# Side-chain swaps in a minibinder against a DUF4164 family protein

The site on this DUF4164 family protein from Alphaproteobacteria posed a mixed chemical problem. Its helices presented leucine, valine and alanine side chains among arginines, glutamates and asparagines, so a partner had to cover nonpolar surface while leaving polar groups with water or other hydrogen-bond partners. The candidate was an 81-residue minibinder that met the site with two helices. All structures and binding outcomes here came from a structure prediction model, and none was measured.

Target sequence: MKKPNLKKPSKVERARTRLDGAVTRLEKALDRRLDSLPDGAGKPAAETPSALVEELESLRDENANLKGLNEIVTTRLDAAIGRLRTAIGD

Starting binder: SVERLKRKLRVIAATKRSLQIQKRGLERRMRRNPGVNEEPNMRNAEVKSAAIDYAQAGWDYYSAQLEVAKAAEAAASGGHH

Predicted complex (target, then binder):
């Protein structure tokens, strides 16, 4: 049995569509950031450790801030944090 | 429930404000140090902008859900009591 009650997009459905779009755009921005990280861990040079530590802290702050919004986004930020921790050597 | 949605909206608003502060701080550092770590900083700024937009869309979504929840509670109270 089905309930053919609602036939037009509600305010909630329209807002959900916008939210899905914002998740996609955030995902693409995270992918671009991950693609720009140095290949493999241990890029030498004096700036590598400090730049990567600052990036890691920024990602951790973003992850904490977004945690209450959507677990999908925090999972992607966790992946970025993991890649950066590997690059730093933890 | 209405109270859970209200709490979620407060968290979203605080999160958006925190992200805006972080983005402004990053932008100030980029202006003070042109050319230094430019690509990572630009990628970070892009992520913060997208996260701010996501928080705004989340606020819009849960605000719409709150309106539905308030209407449902009002109907249940008026119809049962």
């Amino acid at each position: 049995m089905k309930k053919p009650n609602l036939k037009k997009p509600s305010k909630v459905e329209r807002a959900r569509t916008r939210l899905d779009g914002a998740v996609t755009r955030l995902e693409k921005a995270l992918d671009r950031r991950l693609d720009s990280l140095p290949d493999g861990a241990g890029k030498p040079a004096a700036e590598t450790p400090s730049a990567l530590v600052e990036e890691l802290e920024s990602l951790r702050d973003e992850n904490a801030n977004l945690k209450g919004l959507n677990e999908i986004v925090t999972t992607r930020l966790d992946a970025a944090i993991g890649r950066l921790r590997t690059a730093i050597g933890d | 429930s209405v109270e859970r949605l209200k709490r979620k909206l407060r968290v979203i608003a605080a999160t958006k404000r925190s992200l805006q502060i972080q983005k402004r701080g990053l932008e100030r550092r980029m202006r003070r140090n042109p050319g230094v770590n430019e690509e990572p900083n630009m990628r970070n700024a892009e992520v913060k902008s997208a996260a701010i937009d996501y928080a705004q869309a989340g606020w819009d979504y849960y605000s719409a859900q709150l309106e539905v929840a308030k209407a449902a509670e009002a109907a249940a109270s008026g119809g049962h009591h």

Each step made one or more swaps in the parent sequence, meaning the best binder up to that point.

## Step 1: Arg29→Gln

Binder Arg29, on helix 1, only grazed target Glu54. The Arg29→Gln variant was predicted to be about as good a binder as the parent sequence, which was retained. Glutamine made no steady contact with the target, and the original contact had probably contributed little.

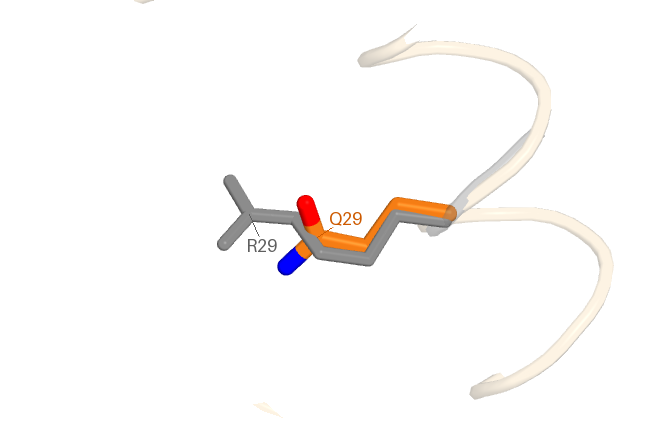
Arg29→Gln is shown with the old side chain gray and the new one orange, and no target residue (blue in close-ups) near enough to draw. The close-ups each come from a single predicted structure, whose polar contacts are dashed; only those that persist from model to model count as bonds in the text.

## Step 2: Thr15→Ser, Tyr54→Leu and Gln65→Phe

On binder helix 1, Thr15 hydrogen-bonded to the backbone of target Asn65 and rested against that residue and Leu66. On helix 2, Tyr54 lay among target Leu19, Ala22, Val23, Leu66, Leu69 and Val73, while binder Gln65 touched target Val12. The binder bearing these swaps was predicted to engage the target far less tightly than the parent sequence and was dropped. It could not be placed reliably. Losing the ring at binder position 54 was a plausible cause, though no swap was isolated.

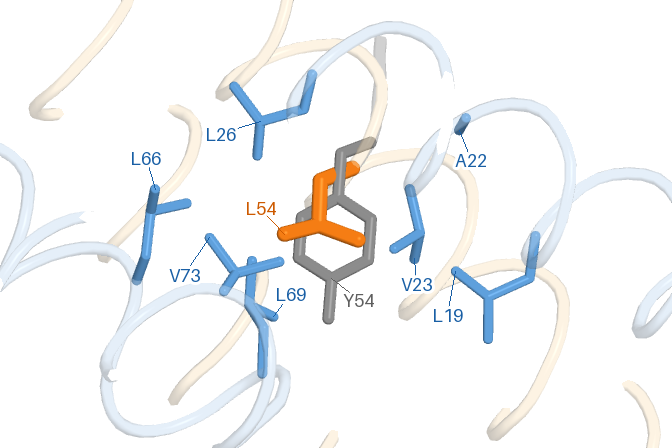
Tyr54→Leu is overlaid on the parent pose among target Leu19, Val23, Leu66, Leu69 and Val73.

## Step 3: Asn44→Lys, Tyr54→Trp and Ala57→Trp

Along binder helix 2, Asn44 hydrogen-bonded to target Arg33, Tyr54 occupied the nonpolar patch, and Ala57 sat against target Arg18 and Leu19. In the model, this variant performed far worse than the parent sequence and was set aside. No dependable pose emerged. Two bulky indoles may have crowded the interface, or lysine may have repelled target Arg33.

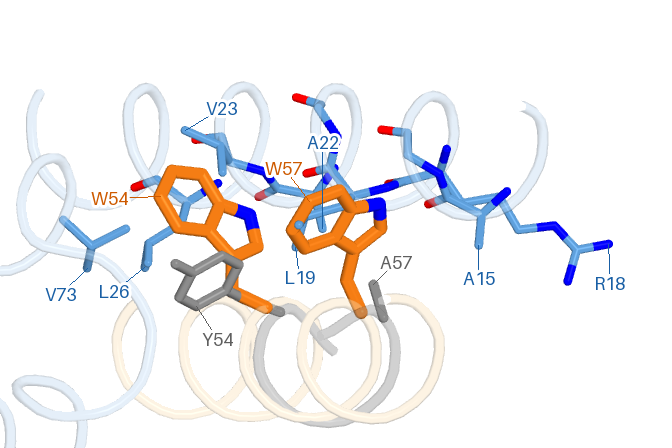
Tyr54→Trp and Ala57→Trp are overlaid on the parent pose near target Arg18, Leu19, Ala22 and Val23.

## Step 4: Tyr54→Phe, Trp59→Tyr and Gln65→Glu

Binder Tyr54 filled the nonpolar patch, Trp59 on the same helix had no steady target partner, and Gln65 met target Val12. Together the swaps were computed to be roughly neutral for binding, so the parent sequence stayed. Phenylalanine contacted target Leu19, Val23, Leu66, Leu69, Val73 and Leu77, the new tyrosine stayed out of contact, and glutamate still met target Val12. This suggested that the ring at binder position 54 mattered more than its hydroxyl.

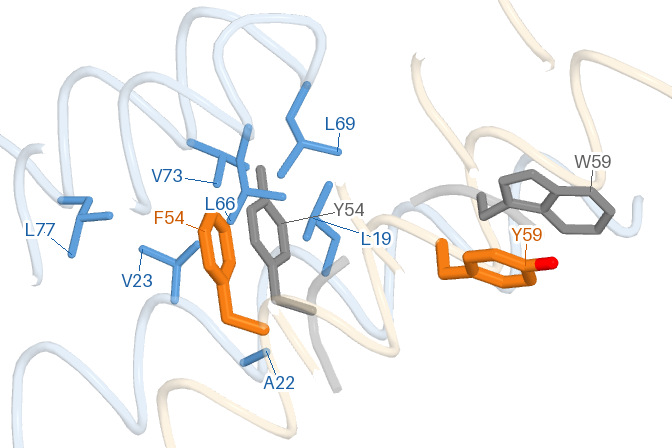
Tyr54→Phe and Trp59→Tyr appear with target Leu19, Val23, Leu66, Leu69, Val73 and Leu77.

## Step 5: Tyr61→Trp

Binder Tyr61, on helix 2, lay across target Val12, Ala15, Arg16 and Leu19. Carrying tryptophan there, the binder roughly matched the parent sequence in predicted binding and did not replace it. The pose shifted, and the indole traded target Leu19 for Leu69. Binder Tyr54 exchanged target Leu69 for Leu59, and binder Tyr62 gained hydrogen bonds to target Asn63. Gains and losses apparently balanced.

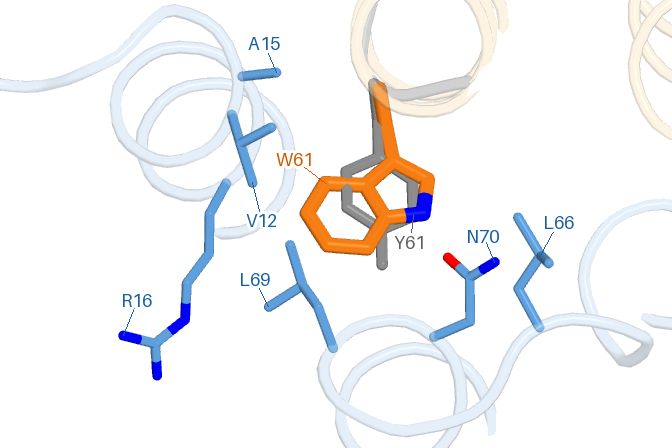
Tyr61→Trp appears with target Val12, Ala15, Arg16 and Leu69, the old binder superposed on the new pose.

## Step 6: Val47→Glu

Binder Val47, on helix 2, nestled against target Ala29, Leu30 and Arg33. The Val47→Glu variant was predicted to be a far worse binder than the parent sequence and was discarded. Its placement was uncertain. Despite the nearby arginine, burying a carboxylate against alanine and leucine probably cost more than a salt bridge could repay.

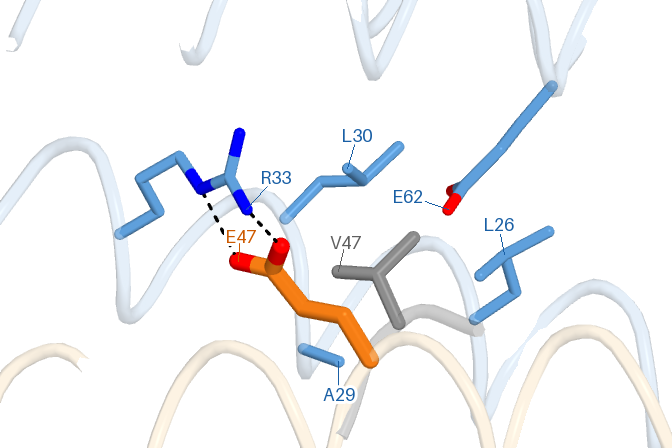
Val47→Glu is shown with target Leu26, Ala29, Leu30, Arg33 and Glu62.

## Step 7: Arg29→Tyr

An aromatic ring replaced binder Arg29, which had brushed target Glu54. The resulting binder was expected to engage the target about as tightly as the parent sequence, which was kept. Like glutamine, tyrosine found no lasting partner, consistent with a position at the margin of the interface.

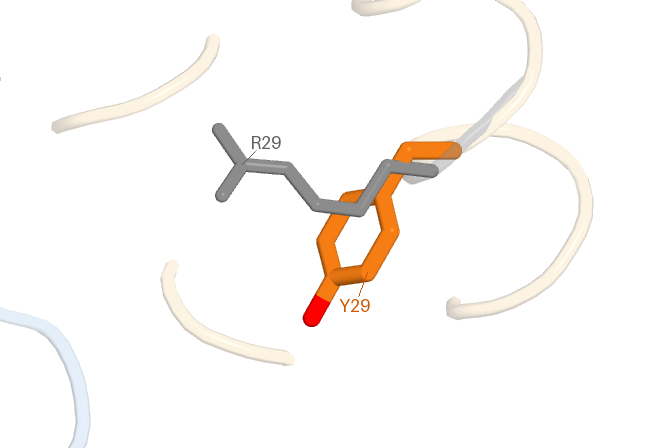
Arg29→Tyr is shown with the old binder superposed on the new pose and no target residue within drawing range.

## Step 8: Thr15→Tyr

Binder Thr15 sat against target Asn65 and Leu66, hydrogen-bonding to the backbone of the former. Against the target, the tyrosine variant performed worse in the model than the parent sequence and was not kept. It had no reliable pose. A long aromatic side chain probably could not reproduce threonine's close approach to the target backbone.

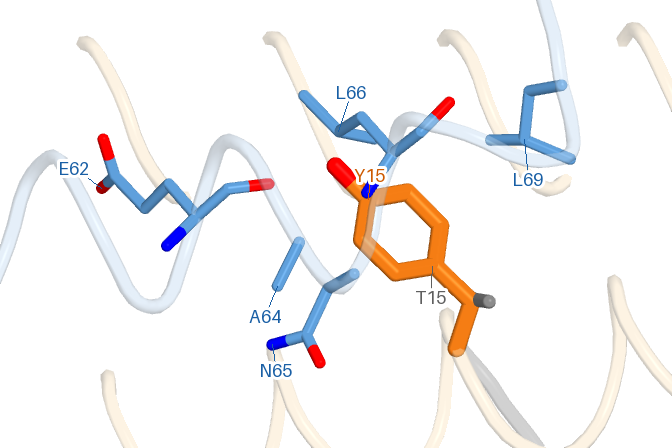
Thr15→Tyr is overlaid on the parent pose beside target Glu62, Asn65, Leu66 and Leu69.

## Step 9: Arg43→Lys

Binder Arg43, on helix 2, lay alongside target Arg32 and Arg33. The swap to lysine was predicted to be about neutral for binding, leaving the parent sequence in place. Lysine kept both contacts, presumably because it offered a similarly long chain with the same charge.

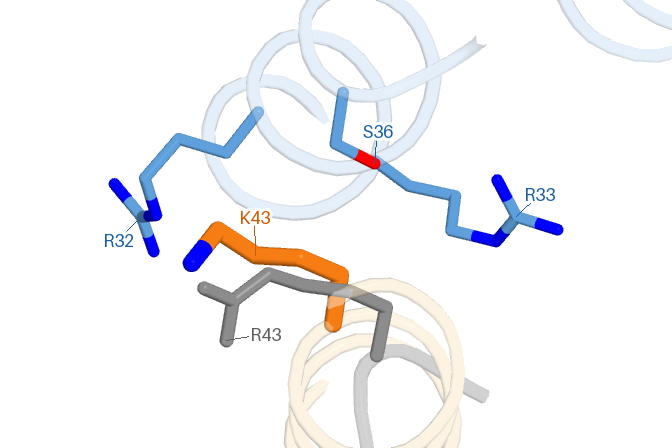
Arg43→Lys appears beside target Arg32, Arg33 and Ser36.

## Step 10: Ser18→Asp, Tyr54→Phe and Tyr61→His

Binder Ser18, on helix 1, hydrogen-bonded to target Asn65, while binder Tyr54 and Tyr61 covered neighboring patches that shared target Leu19. With these swaps, the binder underperformed the parent sequence in predicted binding and was dropped. Its contacts could not be assigned. Since Tyr54→Phe had been tolerated in step 4, suspicion fell on the new charge or the smaller, more polar histidine, without distinguishing them.

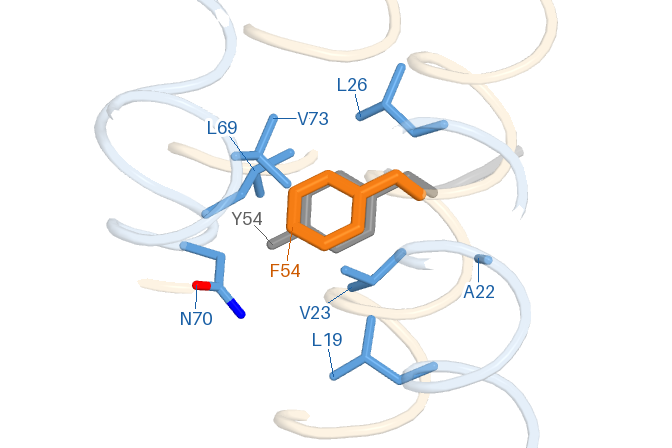
Tyr54→Phe is overlaid on the parent pose among target Leu19, Val23, Leu26, Leu69 and Val73.

## Step 11: Asn44→Glu

Binder Asn44 formed a hydrogen bond with target Arg33. The glutamate variant was modelled as a worse binder than the parent sequence and was not carried forward. No trustworthy pose was obtained. Although glutamate could in principle pair with arginine, target Glu55 and Glu62 were also nearby and may have repelled it.

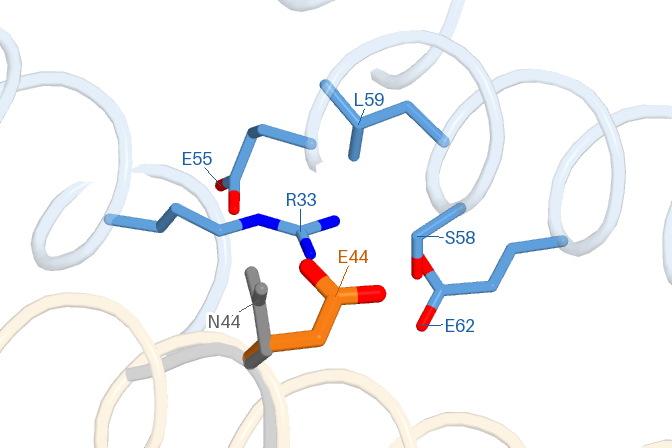
Asn44→Glu is overlaid on the parent pose near target Arg33, Glu55, Ser58 and Glu62.

## Step 12: Ala55→Leu

Binder Ala55, on helix 2, made only glancing contact with target Leu69. The binder bearing leucine was predicted to engage the target less tightly than the parent sequence and was set aside. The model did not settle on a pose. The light contact may have concealed a space too narrow for a larger side chain.

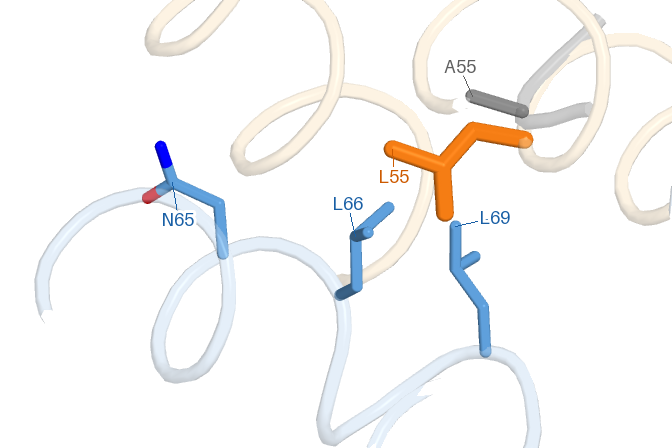
Ala55→Leu is overlaid on the parent pose beside target Asn65, Leu66 and Leu69.

## Step 13: Ala55→Ile

The same binder alanine, next to target Leu69, became isoleucine. This variant performed far worse than the parent sequence in the prediction and was discarded. Its position on the target was unresolved. Both larger residues at this site pointed to crowding, which isoleucine's branch close to the backbone may have aggravated.

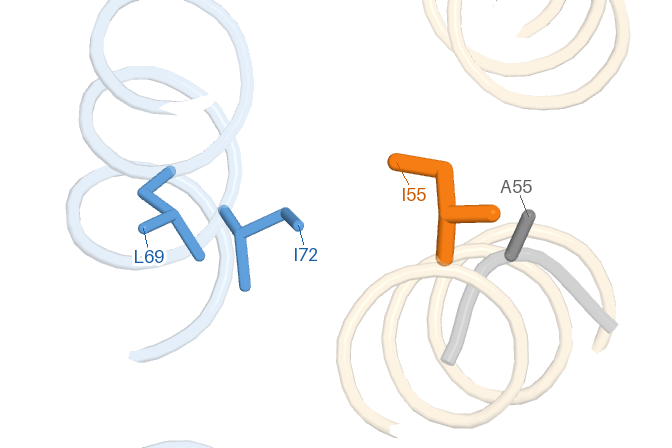
Ala55→Ile is shown with target Leu69 and Ile72.

## Step 14: Asp53→Asn

Binder Asp53, on helix 2, skimmed target Ala22. Asp53→Asn was predicted to be favorable for binding, and the variant became the parent sequence. Asparagine lightly touched target Ala22 and Arg25, while binder Tyr54 lost contact with target Val73. These contacts did not explain the gain, particularly as a negative charge had been removed near an arginine.

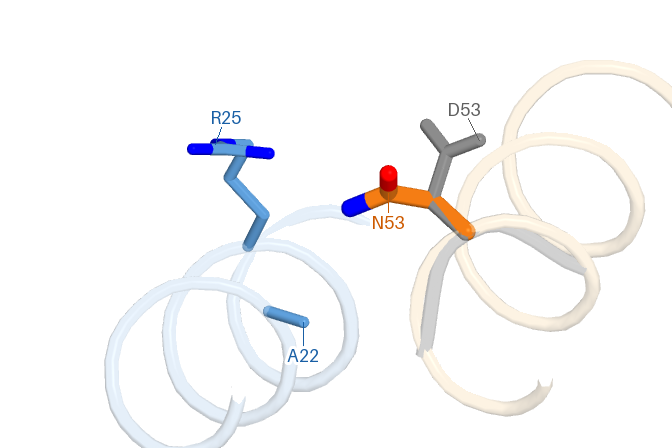
Asp53→Asn appears beside target Ala22 and Arg25.

## Step 15: Glu46→Phe, Asp60→Phe and Tyr61→Asp

On helix 2 of the new parent, Glu46 formed a salt bridge with target Arg32. Binder Asp60 grazed target Ala15 and Arg18, and binder Tyr61 covered target Val12, Ala15, Arg16 and Leu19. Carrying all three swaps, the binder fell far short of the parent sequence in computed binding and was dropped. It lacked a credible pose. Removing the salt bridge and replacing an aromatic contact with a charge could each have contributed.

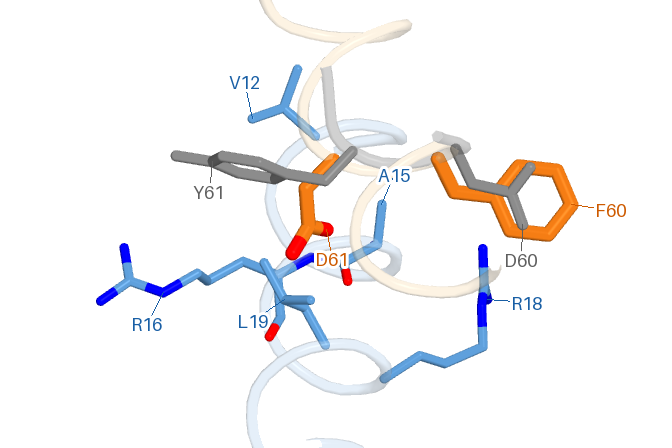
Tyr61→Asp and Asp60→Phe are overlaid on the parent pose with target Val12, Ala15, Arg16, Arg18 and Leu19.

## Step 16: Arg29→Lys, Ala57→Leu and Ala64→Tyr

In this parent, binder Arg29 formed a salt bridge with target Glu54. On binder helix 2, Ala57 touched target Leu19, and Ala64 met target Lys11 and Val12. The variant was predicted to be a far worse binder than the parent sequence and was not kept. It could not be positioned with confidence. Given the earlier tolerance at binder position 29, crowding at one or both alanine sites seemed the likelier cause.

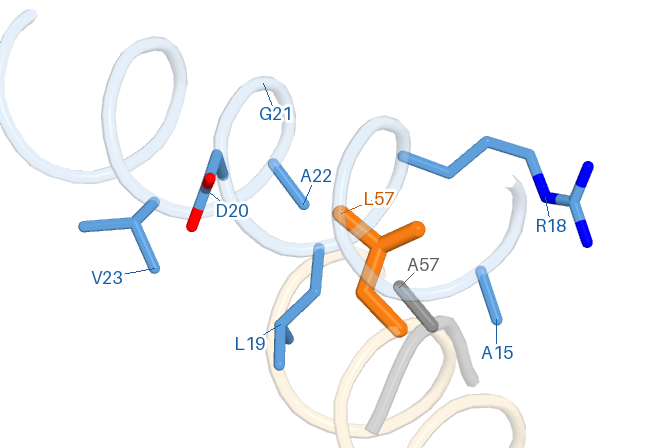
Ala57→Leu is overlaid on the parent pose near target Ala15, Arg18, Leu19 and Ala22.

## Step 17: Gln22→Asn, Ala57→Asp and Gln65→Glu

Binder Gln22, on helix 1, loosely approached target Ser58, Asp61, Glu62 and Asn65. Binder Ala57 rested on target Leu19, and binder Gln65 brushed target Val12. The binder bearing these swaps was predicted to engage the target far more tightly than the parent sequence, and all three were carried forward.

The asparagine hydrogen-bonded to both backbone and side chain of target Ser58. The aspartate lay against target Arg18, Leu19 and Ala22, and the glutamate against target Val12. Binder Lys8, Val11 and Ile12 gained contact with target Ile72, while binder Tyr54 lost target Leu66 and a hydrogen bond to the backbone of target Asn70. Better seating of helix 1 and added negative charge along a basic stretch of the target may both have helped, but no single swap could be credited.

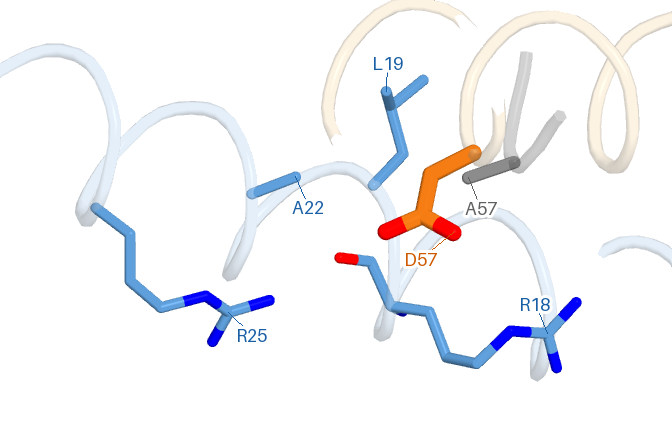
Ala57→Asp is shown with target Arg18, Leu19, Ala22 and Arg25.

## Step 18: Arg29→Glu, Ala51→Leu and Tyr54→Phe

Binder Arg29 now had no steady partner, and Ala51, on helix 2, skimmed target Leu26, Leu66 and Leu69. Binder Tyr54 contacted target Leu19, Val23, Leu26, Leu69, Val73, Thr74 and Leu77. In the model, the variant performed far worse than the parent sequence and was discarded.

The pose shifted, with leucine pressing on target Leu26 and Glu62, phenylalanine staying in the nonpolar patch and glutamate finding no partner. Binder Val11 and Asn44 gained packing against target Asn65 and Arg33, respectively, but helix 1 lost its contacts with target Ile72. The leucine may have wedged the binder out of position, although it was not tested alone.

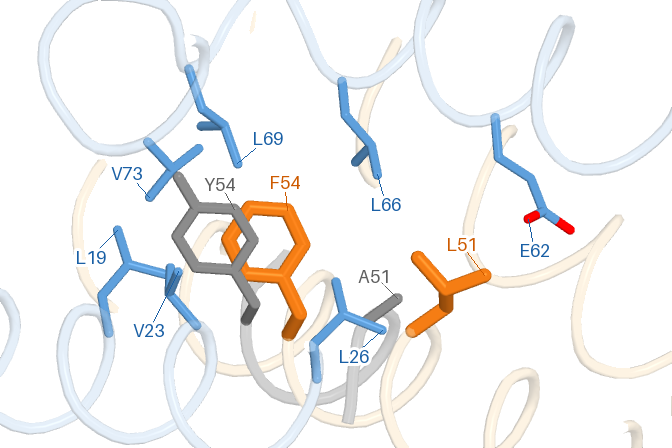
Tyr54→Phe and Ala51→Leu appear among target Leu19, Leu26, Glu62, Leu66 and Leu69.

## Step 19: Ala51→Thr

Binder Ala51, in light contact with target Leu26, Leu66 and Leu69, became threonine. The swap was predicted to be unfavorable for binding, so the parent sequence stood. Threonine only grazed target Leu26, Glu62 and Leu66, and binder Lys8, Val11 and Ile12 again lost target Ile72. The recurrence suggested that extra bulk here disturbed the seating of helix 1.

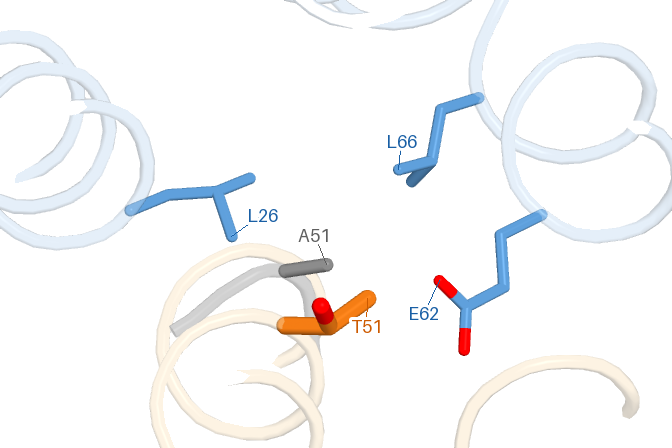
Ala51→Thr is shown beside target Leu26, Glu62 and Leu66.

## The resulting design

The best design was that of step 17, carrying Gln22→Asn, Asp53→Asn, Ala57→Asp and Gln65→Glu. It was predicted to bind far better than the starting binder, with a confidently modelled interface.

Final binder: SVERLKRKLRVIAATKRSLQINKRGLERRMRRNPGVNEEPNMRNAEVKSAAINYAQDGWDYYSAELEVAKAAEAAASGGHH

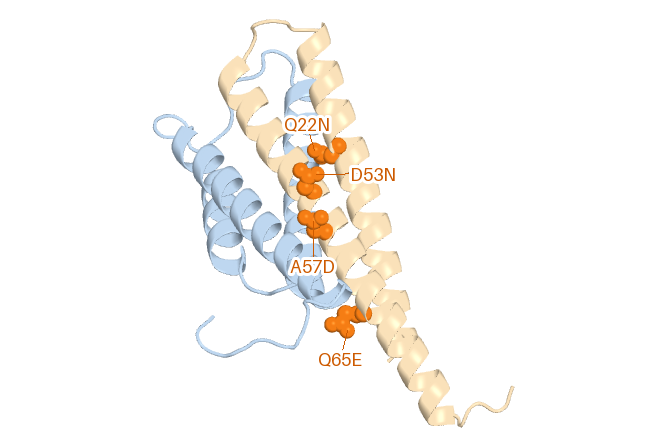
The whole final complex shows the target in pale blue and the binder in pale orange, with side chains that differ from the start as orange spheres.

## What the predictions favored

The predictions favored a nonpolar core on binder helix 2. Position 54 placed a six-membered aromatic ring among the target's leucines and valines, with tyrosine retained and phenylalanine tolerated in one combination. Binder position 61 accepted tyrosine or tryptophan against target Val12, Ala15 and Arg16, and binder Val47 suited target Ala29 and Leu30. On helix 1, Lys8, Val11 and Ile12 covered target Ile72, and the compact Thr15 sat against target Asn65.

Polar side chains surrounded this core in the best model. Binder Asn22 and Asn44 hydrogen-bonded to target Ser58 and Arg33, respectively. Binder Glu46, Lys48, Asp60 and Glu67 formed salt bridges with target Arg32, Glu62, Arg18 and Lys11, in that order. Asparagine was preferred to aspartate at binder position 53, whereas Asn22, Asp57 and Glu65 were supported only as a set. Single swaps at positions 29 and 43 made little predicted difference.

The predictions argued against glutamate at binder positions 44 and 47, tyrosine at 15, and enlargement of the alanines at 51 and 55. Bulky residues at 57 and 64, and loss of the ring at 54 or 61, were also suspect, though seen only in combinations. Overall, the models favored aromatic rings on the target's nonpolar patches, small residues where the helices came close, and matched polar groups around the rim.